# Mutations in a minibinder against a MarR family regulator

A leucine on one of the target's helices lay where both helices of the starting minibinder and its N-terminal loop converged. The target was a DNA-binding MarR family transcriptional regulator. All structures and binding effects here, however plausible, were computed rather than measured.

Target sequence: MTTTDGDAMLDAVGAAFSRLRRGALLRVENPVPRKDMTRTLVLNLIEEGPESQRREVTVGVVAERLGVDPSVASRMVSDCIASGYLVRAASQRDGRRTVLELTAAGRAMLDRFRAHQRQAFEFITRDWSRGERMEFARLLLKYVDALAELRPDDADPGDDARPAGAGPGVAGRQSGMPAAAKLE

Starting binder: SGFTAKEAKKILRKLKRMKLRQMSQMAKEGEGDEDFEDEMDELYEFFSILISVIEEYIKYLEEEEEEEEQ

Computed backbone of the complex, before any changes:
Amino acid sequence: MTTTDGDAMLDAVGAAFSRLRRGALLRVENPVPRKDMTRTLVLNLIEEGPESQRREVTVGVVAERLGVDPSVASRMVSDCIASGYLVRAASQRDGRRTVLELTAAGRAMLDRFRAHQRQAFEFITRDWSRGERMEFARLLLKYVDALAELRPDDADPGDDARPAGAGPGVAGRQSGMPAAAKLE
Amino acid sequence: SGFTAKEAKKILRKLKRMKLRQMSQMAKEGEGDEDFEDEMDELYEFFSILISVIEEYIKYLEEEEEEEEQ
Repeated sequence: MTTTDGDAMLDAVGAAFSRLRRGALLRVENPVPRKDMTRTLVLNLIEEGPESQRREVTVGVVAERLGVDPSVASRMVSDCIASGYLVRAASQRDGRRTVLELTAAGRAMLDRFRAHQRQAFEFITRDWSRGERMEFARLLLKYVDALAELRPDDADPGDDARPAGAGPGVAGRQSGMPAAAKLE
Repeated sequence: SGFTAKEAKKILRKLKRMKLRQMSQMAKEGEGDEDFEDEMDELYEFFSILISVIEEYIKYLEEEEEEEEQ
């Protein structure tokens, strides 16, 4: 694959992915209303739960994970509550703290989203063999893994106890940052 | 010559982090713009389809691993 044709194909891959990112919305049976698509960002965070058992999902966690101001996160959460998808509950760790929990309706909405996306892929690939679908999935996973290594924020360096040196970002240590965070 | 279910799940988490980061970035850049919501919906669907594909593959891997002798 070092020919000029191979190089042209590789150059085109980036543009193809950009077009896929901006691709037309797929229309399949049981589409989710547009207003509910934004709500699913919040609901998915709640369904996934905290990254550790010590961190329940609060409005503050939503703001942090979405990278939005706390007031924006609060409005998004309030909209989900008003729509019947979330409730506030008392924290099991600190009864004065308010945490967020999915209602049955919220879980059902997420299930419909998942089914919609599965149906979309099945429709697009309806003429593919099962083997072709699995091979595509395998190669996609391989590509995602490689892509994630290019951005430390997308990698999962956190709680899996990887040494600090397992994350490529340590190569940029400067200014005598203390080694107090080194893991052992 | 593939992934284990555990390895695939770790990579799926990376994809979900990419989704969240890009969706959050787009939301910050387009705050208050109605046309921007359509772009958000398209990006959301794009990532969600990819996640669904990988989730099906993980189910396949789990079934293969369960069928191996215990």

That leucine, target Leu141, belonged to a hydrophobic stretch with Leu140 and Val144. The binder also reached target Met37 and Leu41, and charged residues including Glu48, Arg65 and Asp145. Each trial was compared with the baseline, the best design up to that point.

## Trial 1: K16L and R17D

In binder helix 1, Lys16 formed a salt bridge with target Glu48, and Arg17 hydrogen-bonded to the backbone of target Asp153. Swapped into the baseline, K16L and R17D impaired predicted binding.

The pose shifted, Leu16 only grazed Glu48, and Asp17 paired with target Arg65. Binder contacts with target Asp154 and Ala155 disappeared, suggesting that removing positive charge loosened the hold on this acidic loop.

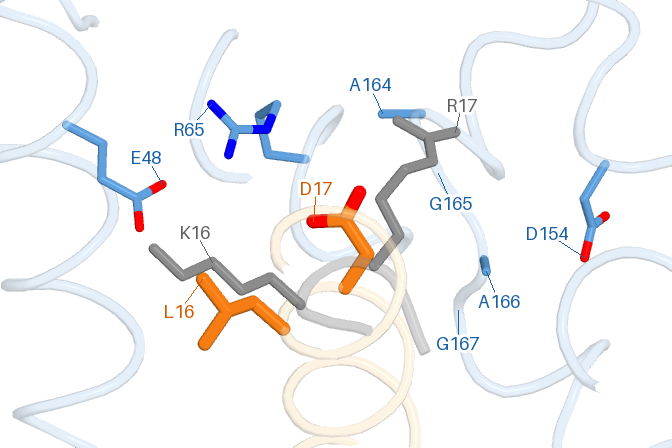
R17D and K16L near target Glu48, Arg65 and Asp154, with old side chains gray, new ones orange and target residues blue. In every panel, a dashed line is a polar contact in that particular model; a bond that most other predictions lack is treated as absent in the text.

## Trial 2: L15R and K28Q

Binder Leu15 packed against target Val144, and Lys28 against target Gly67. With L15R and K28Q, predicted affinity fell sharply.

No reliable pose emerged. Forcing a charge against a hydrophobic surface was a likely cause, although K28Q may have contributed.

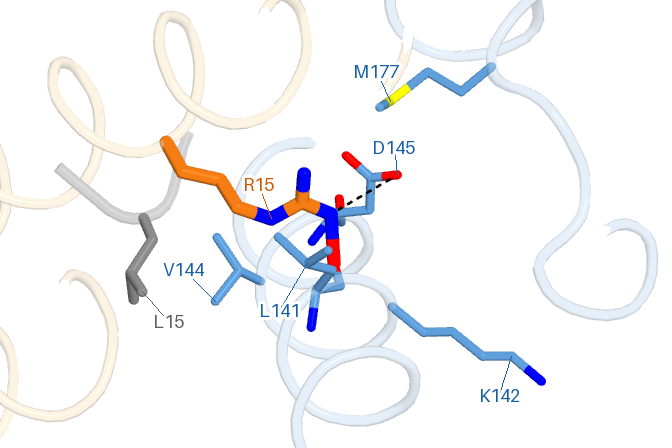
L15R with target Leu141, Lys142, Val144 and Asp145.

## Trial 3: L15N and L50F

Binder Leu15 rested on target Val144, and Leu50, in helix 2, on target Leu140. The predicted effect of L15N and L50F on binding was a reduction.

Both replacements kept those partners, but the pose moved and binder Lys14 lost its salt bridge to target Asp145. A polar amide may have suited Val144 poorly, or the larger ring may have displaced the binder.

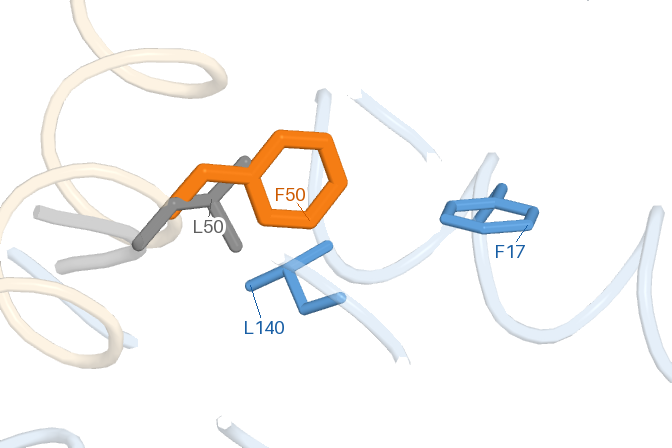
L50F with target Phe17 and Leu140.

## Trial 4: I11W and K14I

Binder Ile11 lay across target Leu141, Val144 and Asp145, while Lys14 formed salt bridges with target Asp145 and Glu149. Introducing I11W and K14I weakened modelled binding.

Trp11 hydrogen-bonded to Asp145 and reached target Ala148, while Ile14 touched only target Asp156. In the shifted pose, binder Leu15 left Val144. The indole's bulk and the missing charge were both plausible causes.

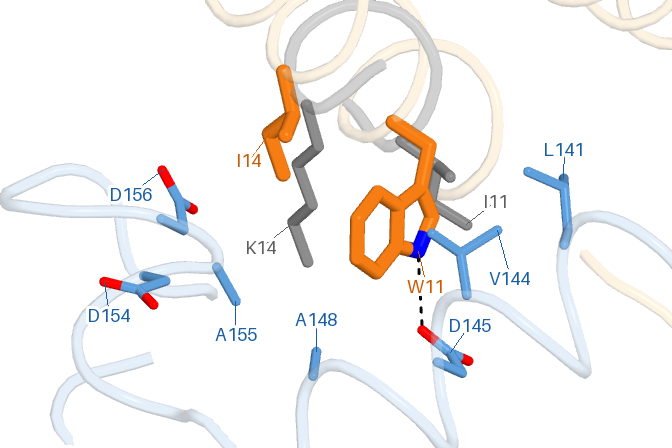
I11W and K14I with target Leu141, Val144, Asp145, Ala148 and Asp156.

## Trial 5: D41F and Y44K

In binder helix 2, Asp41 paired with target Arg34 and touched Met37; Tyr44 hydrogen-bonded to target Thr40 and packed against Leu41. Under D41F and Y44K, expected affinity decreased.

Phe41 met target Asn30 and Met37 but gave up the salt bridge. Lys44 kept the Thr40 bond and reached Met37 and Phe113, yet lost Leu41, perhaps because a flexible, charged chain covered it less well than a ring.

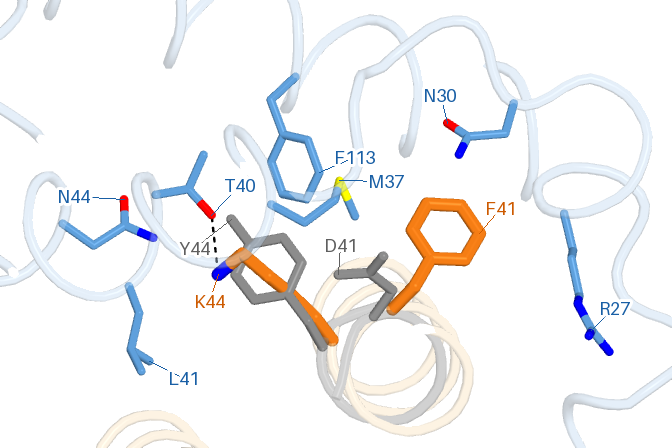
Y44K and D41F with target Asn30, Met37, Thr40, Leu41 and Phe113.

## Trial 6: D41Y and Y57A

Binder Asp41 bridged to target Arg34, and Tyr57 spread over target Met134, Ala137, Arg138 and Leu141. The computed effect of D41Y and Y57A was roughly neutral.

The pose shifted, and Tyr41 bonded to the backbone of target Val32 while touching Met37. Ala57 retained only Met134. A gain may have offset a loss, or neither position mattered much.

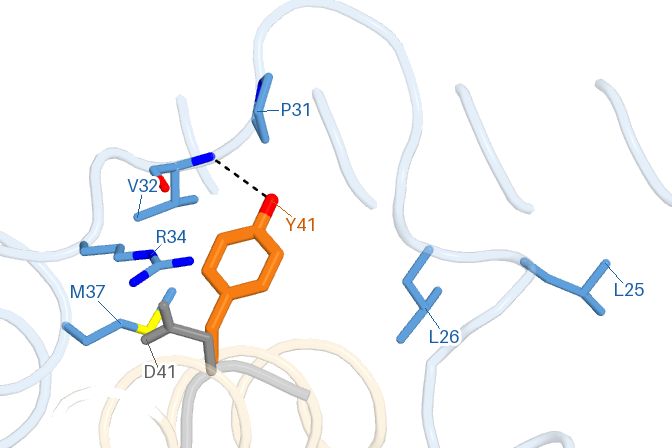
D41Y with target Val32, Arg34 and Met37.

## Trial 7: L12Y and F46P

Binder Leu12 only brushed target Leu141, whereas Phe46 packed against target Leu20 and Arg21. Placed in the baseline, L12Y and F46P severely impaired predicted binding.

The complex could not be modelled with confidence. Proline lacks the backbone NH that a helix needs, so it probably disrupted helix 2 besides removing an aromatic contact. The part played by Tyr12 was unknown.

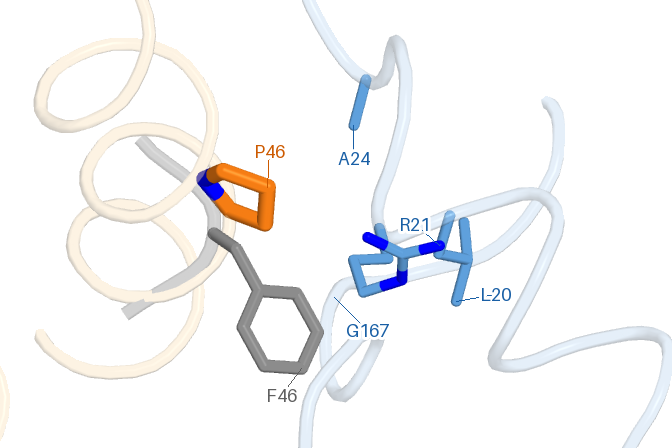
F46P with target Leu20, Arg21 and Ala24.

## Trial 8: A8V and M23F

Binder Ala8 and Met23, both in helix 1, made marginal contact with target Leu141 and Leu41, respectively. With A8V and M23F, expected affinity dropped steeply.

The binder's placement became uncertain, and the earlier contacts did not explain why. These positions may have had little room for a branched or rigid side chain.

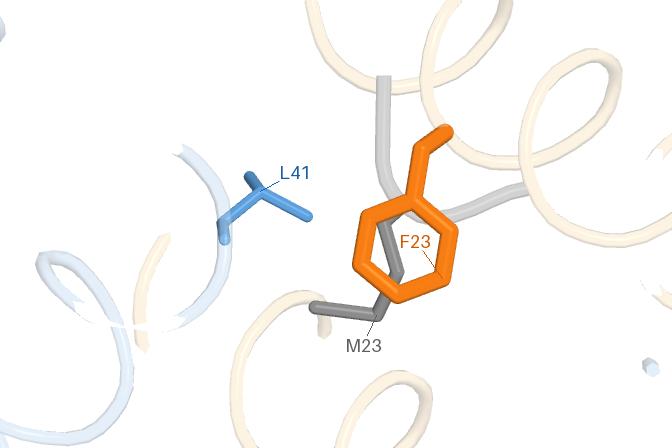
M23F with target Leu41.

## Trial 9: Y44H and I49L

Binder Tyr44 engaged target Thr40 and Leu41, and Ile49 leaned on target Gln117. The predicted effect of Y44H and I49L was a large improvement, and this design became the baseline.

His44 kept the Thr40 bond, added one to the Leu41 backbone, and packed among target Met37, Leu41 and Phe113. Leu49 reached target Phe121, and its backbone bonded to Gln117. The compact polar ring probably fitted this mixed surface well, and leucine favors helices more than isoleucine does, but the two contributions could not be separated.

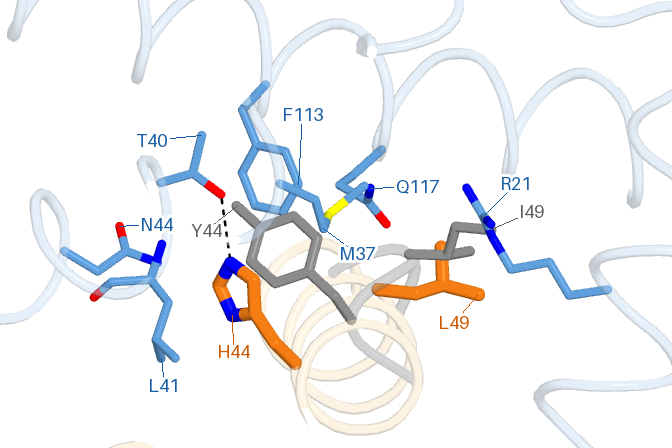
Y44H and I49L with target Met37, Thr40, Leu41, Phe113 and Gln117.

## Trial 10: L20H and Q22E

Binder Leu20 packed against target Leu45, while Gln22 had no lasting target contact. Added to the new baseline, L20H and Q22E left predicted binding about the same.

His20 kept Leu45 and hydrogen-bonded to target Glu48, but binder Lys16 lost its bridge to that glutamate, so the interactions may simply have traded off. Glu22 stayed clear of the target.

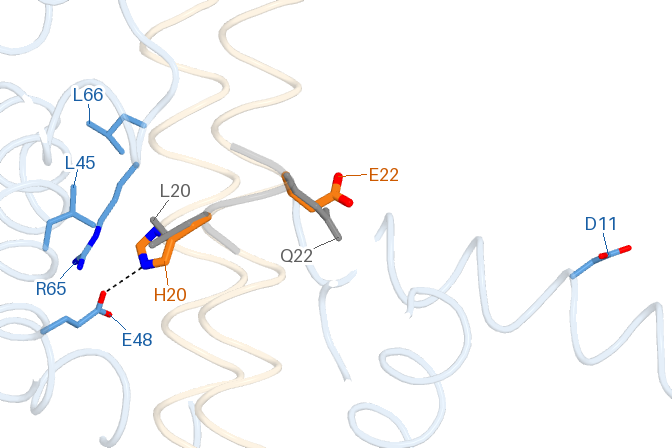
L20H and Q22E with target Leu45, Glu48, Arg65 and Leu66.

## Trial 11: L15P and E45T

Binder Leu15 touched target Val144, and Glu45 paired with target Arg21 while packing against Met37. Under L15P and E45T, computed affinity decreased greatly.

Pro15 still met Val144, but the pose shifted and binder Lys14 and Met18 lost nearby contacts, consistent with a distorted helix 1. The short, neutral Thr45 gave up the salt bridge and scarcely reached the target.

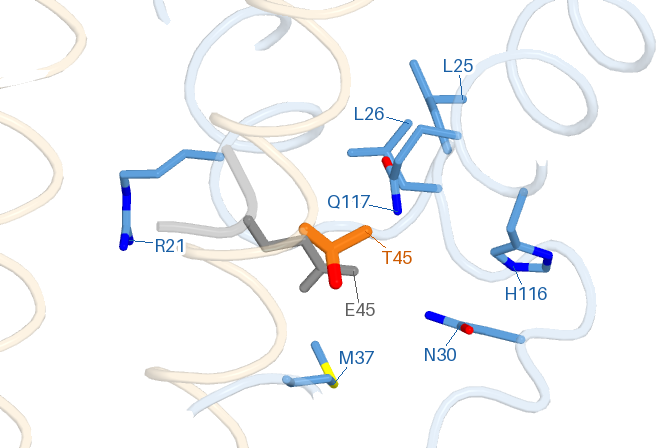
E45T with target Arg21, Asn30, Met37 and Gln117.

## Trial 12: I11T and S24Q

Binder Ile11 covered target Leu141, Val144 and Asp145, while Ser24 only skimmed target Leu66 and Gly67. The modelled effect of I11T and S24Q was an improvement, and both mutations joined the baseline.

Thr11 preserved the packing and hydrogen-bonded to Asp145. The longer Gln24 bonded to the backbones of target Glu64 and Arg65, while binder Glu31 reached target Val68 and binder Met40 reached target Leu41 and Met76. Either mutation could have helped by adding polar bonds without much bulk.

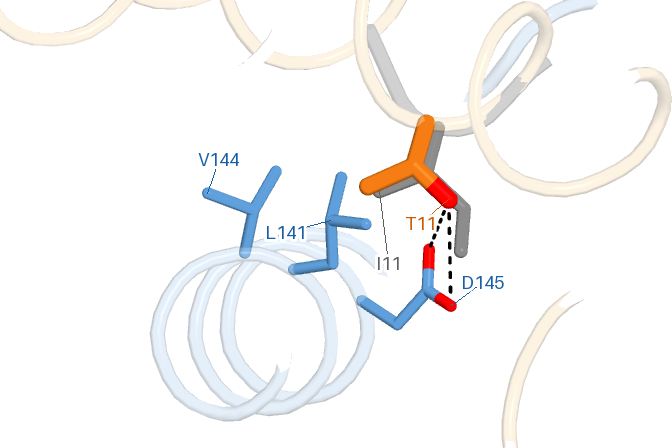
I11T with target Leu141, Val144 and Asp145.

## Trial 13: T11H and L43K

Binder Thr11 packed on target Leu141 and Val144 and bonded to Asp145; Leu43 lay just within reach of target Arg21. Swapped into the baseline, T11H and L43K reduced predicted binding.

His11 kept the hydrogen bond but lost Val144, and Lys43 brought positive charge close to Arg21. Poorer packing, repulsion or both probably accounted for the decline.

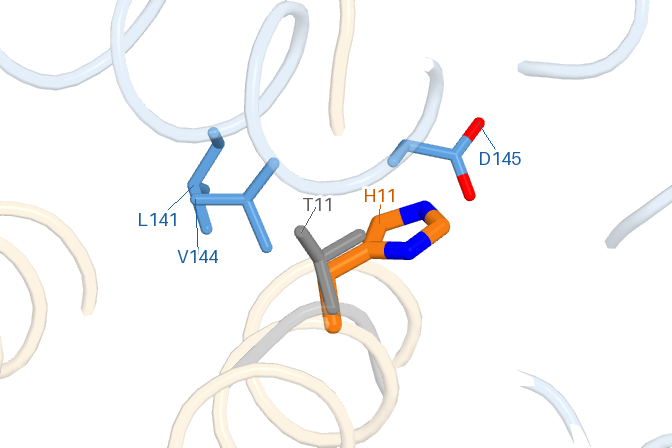
T11H with target Leu141, Val144 and Asp145.

## Trial 14: L15F and L43I

Binder Leu15 sat against target Val144, and Leu43 grazed target Arg21. With L15F and L43I, expected affinity stayed about level, so the baseline was kept.

Phe15 maintained the Val144 contact, and Ile43 made no persistent contact. Alongside the arginine, asparagine and proline variants, this suggested that position 15 needed a hydrophobic, helix-compatible residue but tolerated extra size.

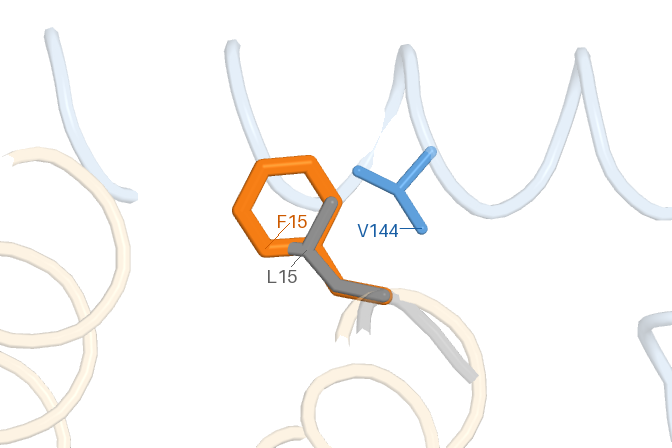
L15F with target Val144.

## Trial 15: K16L and Q24M

Binder Lys16 paired with target Glu48, and Gln24 bonded to the backbones of target Glu64 and Arg65. The predicted effect of K16L and Q24M was a large reduction.

In a shifted pose, Leu16 packed against target Leu41 and Leu45, while Met24 hardly touched target Val68. Neither side chain could replace the polar interactions, and the new hydrophobic packing apparently did not compensate.

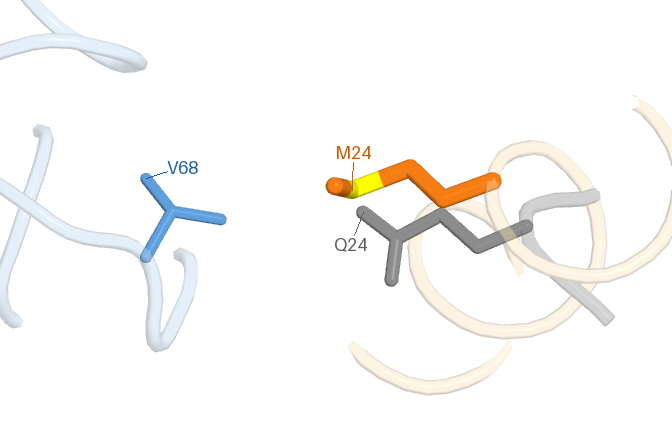
Q24M with target Val68, the old binder laid onto the new pose.

## Trial 16: E42K and E56D

Binder Glu42 lay at the fringe of target Arg21 and Arg22, while Glu56 formed a salt bridge with target Arg118. Introducing E42K and E56D did not appreciably alter predicted binding.

Lys42 only brushed target Arg22 and Arg34, perhaps too distant for much repulsion. The shorter Asp56 still touched Arg118 without the salt bridge, which therefore seemed dispensable.

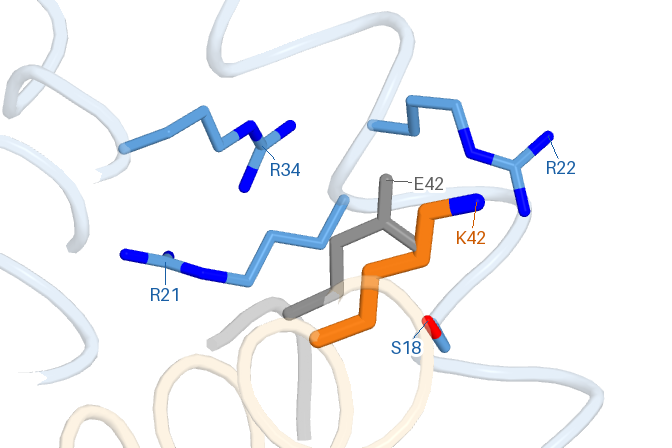
E42K with target Arg21, Arg22 and Arg34.

## The final design

The best design came from trial 12 and carried I11T, S24Q, Y44H and I49L. Its interface was modelled confidently, and its predicted binding was far better than that of the starting design.

Final binder: SGFTAKEAKKTLRKLKRMKLRQMQQMAKEGEGDEDFEDEMDELHEFFSLLISVIEEYIKYLEEEEEEEEQ

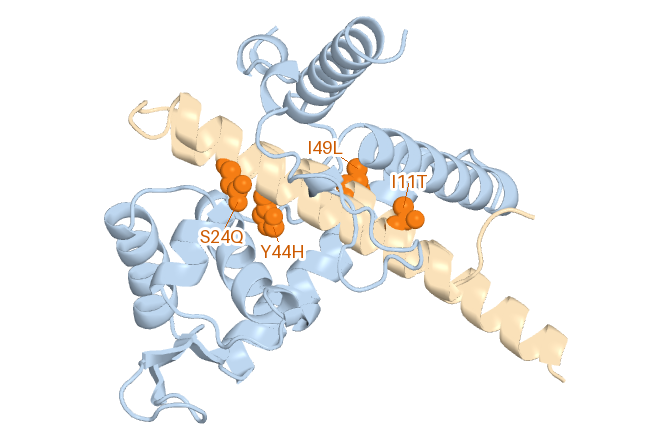
The final complex, with the target pale blue, the binder pale orange and side chains that differ from the start as orange spheres.

## What this target wants

The predictions favored compact side chains that combined packing with hydrogen bonding: histidine at binder position 44, among target Met37, Thr40, Leu41 and Phe113, and threonine at 11, against target Leu141, Val144 and Asp145. Glutamine at 24 reached the backbone of target Glu64 and Arg65. Hydrophobic support came from leucine or phenylalanine at 15 against target Val144, phenylalanine at 46 against target Leu20, and leucine at 49 against target Phe121. Binder Lys14, Lys16 and Arg17 appeared worth keeping opposite acidic target residues.

The predictions disfavored proline within either helix, polar residues at binder position 15, large rings at 11, added bulk at 8 and 23 together, and lysine at 43 beside target Arg21. Binder positions 20, 22, 42 and 56 looked more forgiving. Because mutations always came in pairs, each of these preferences remained an inference.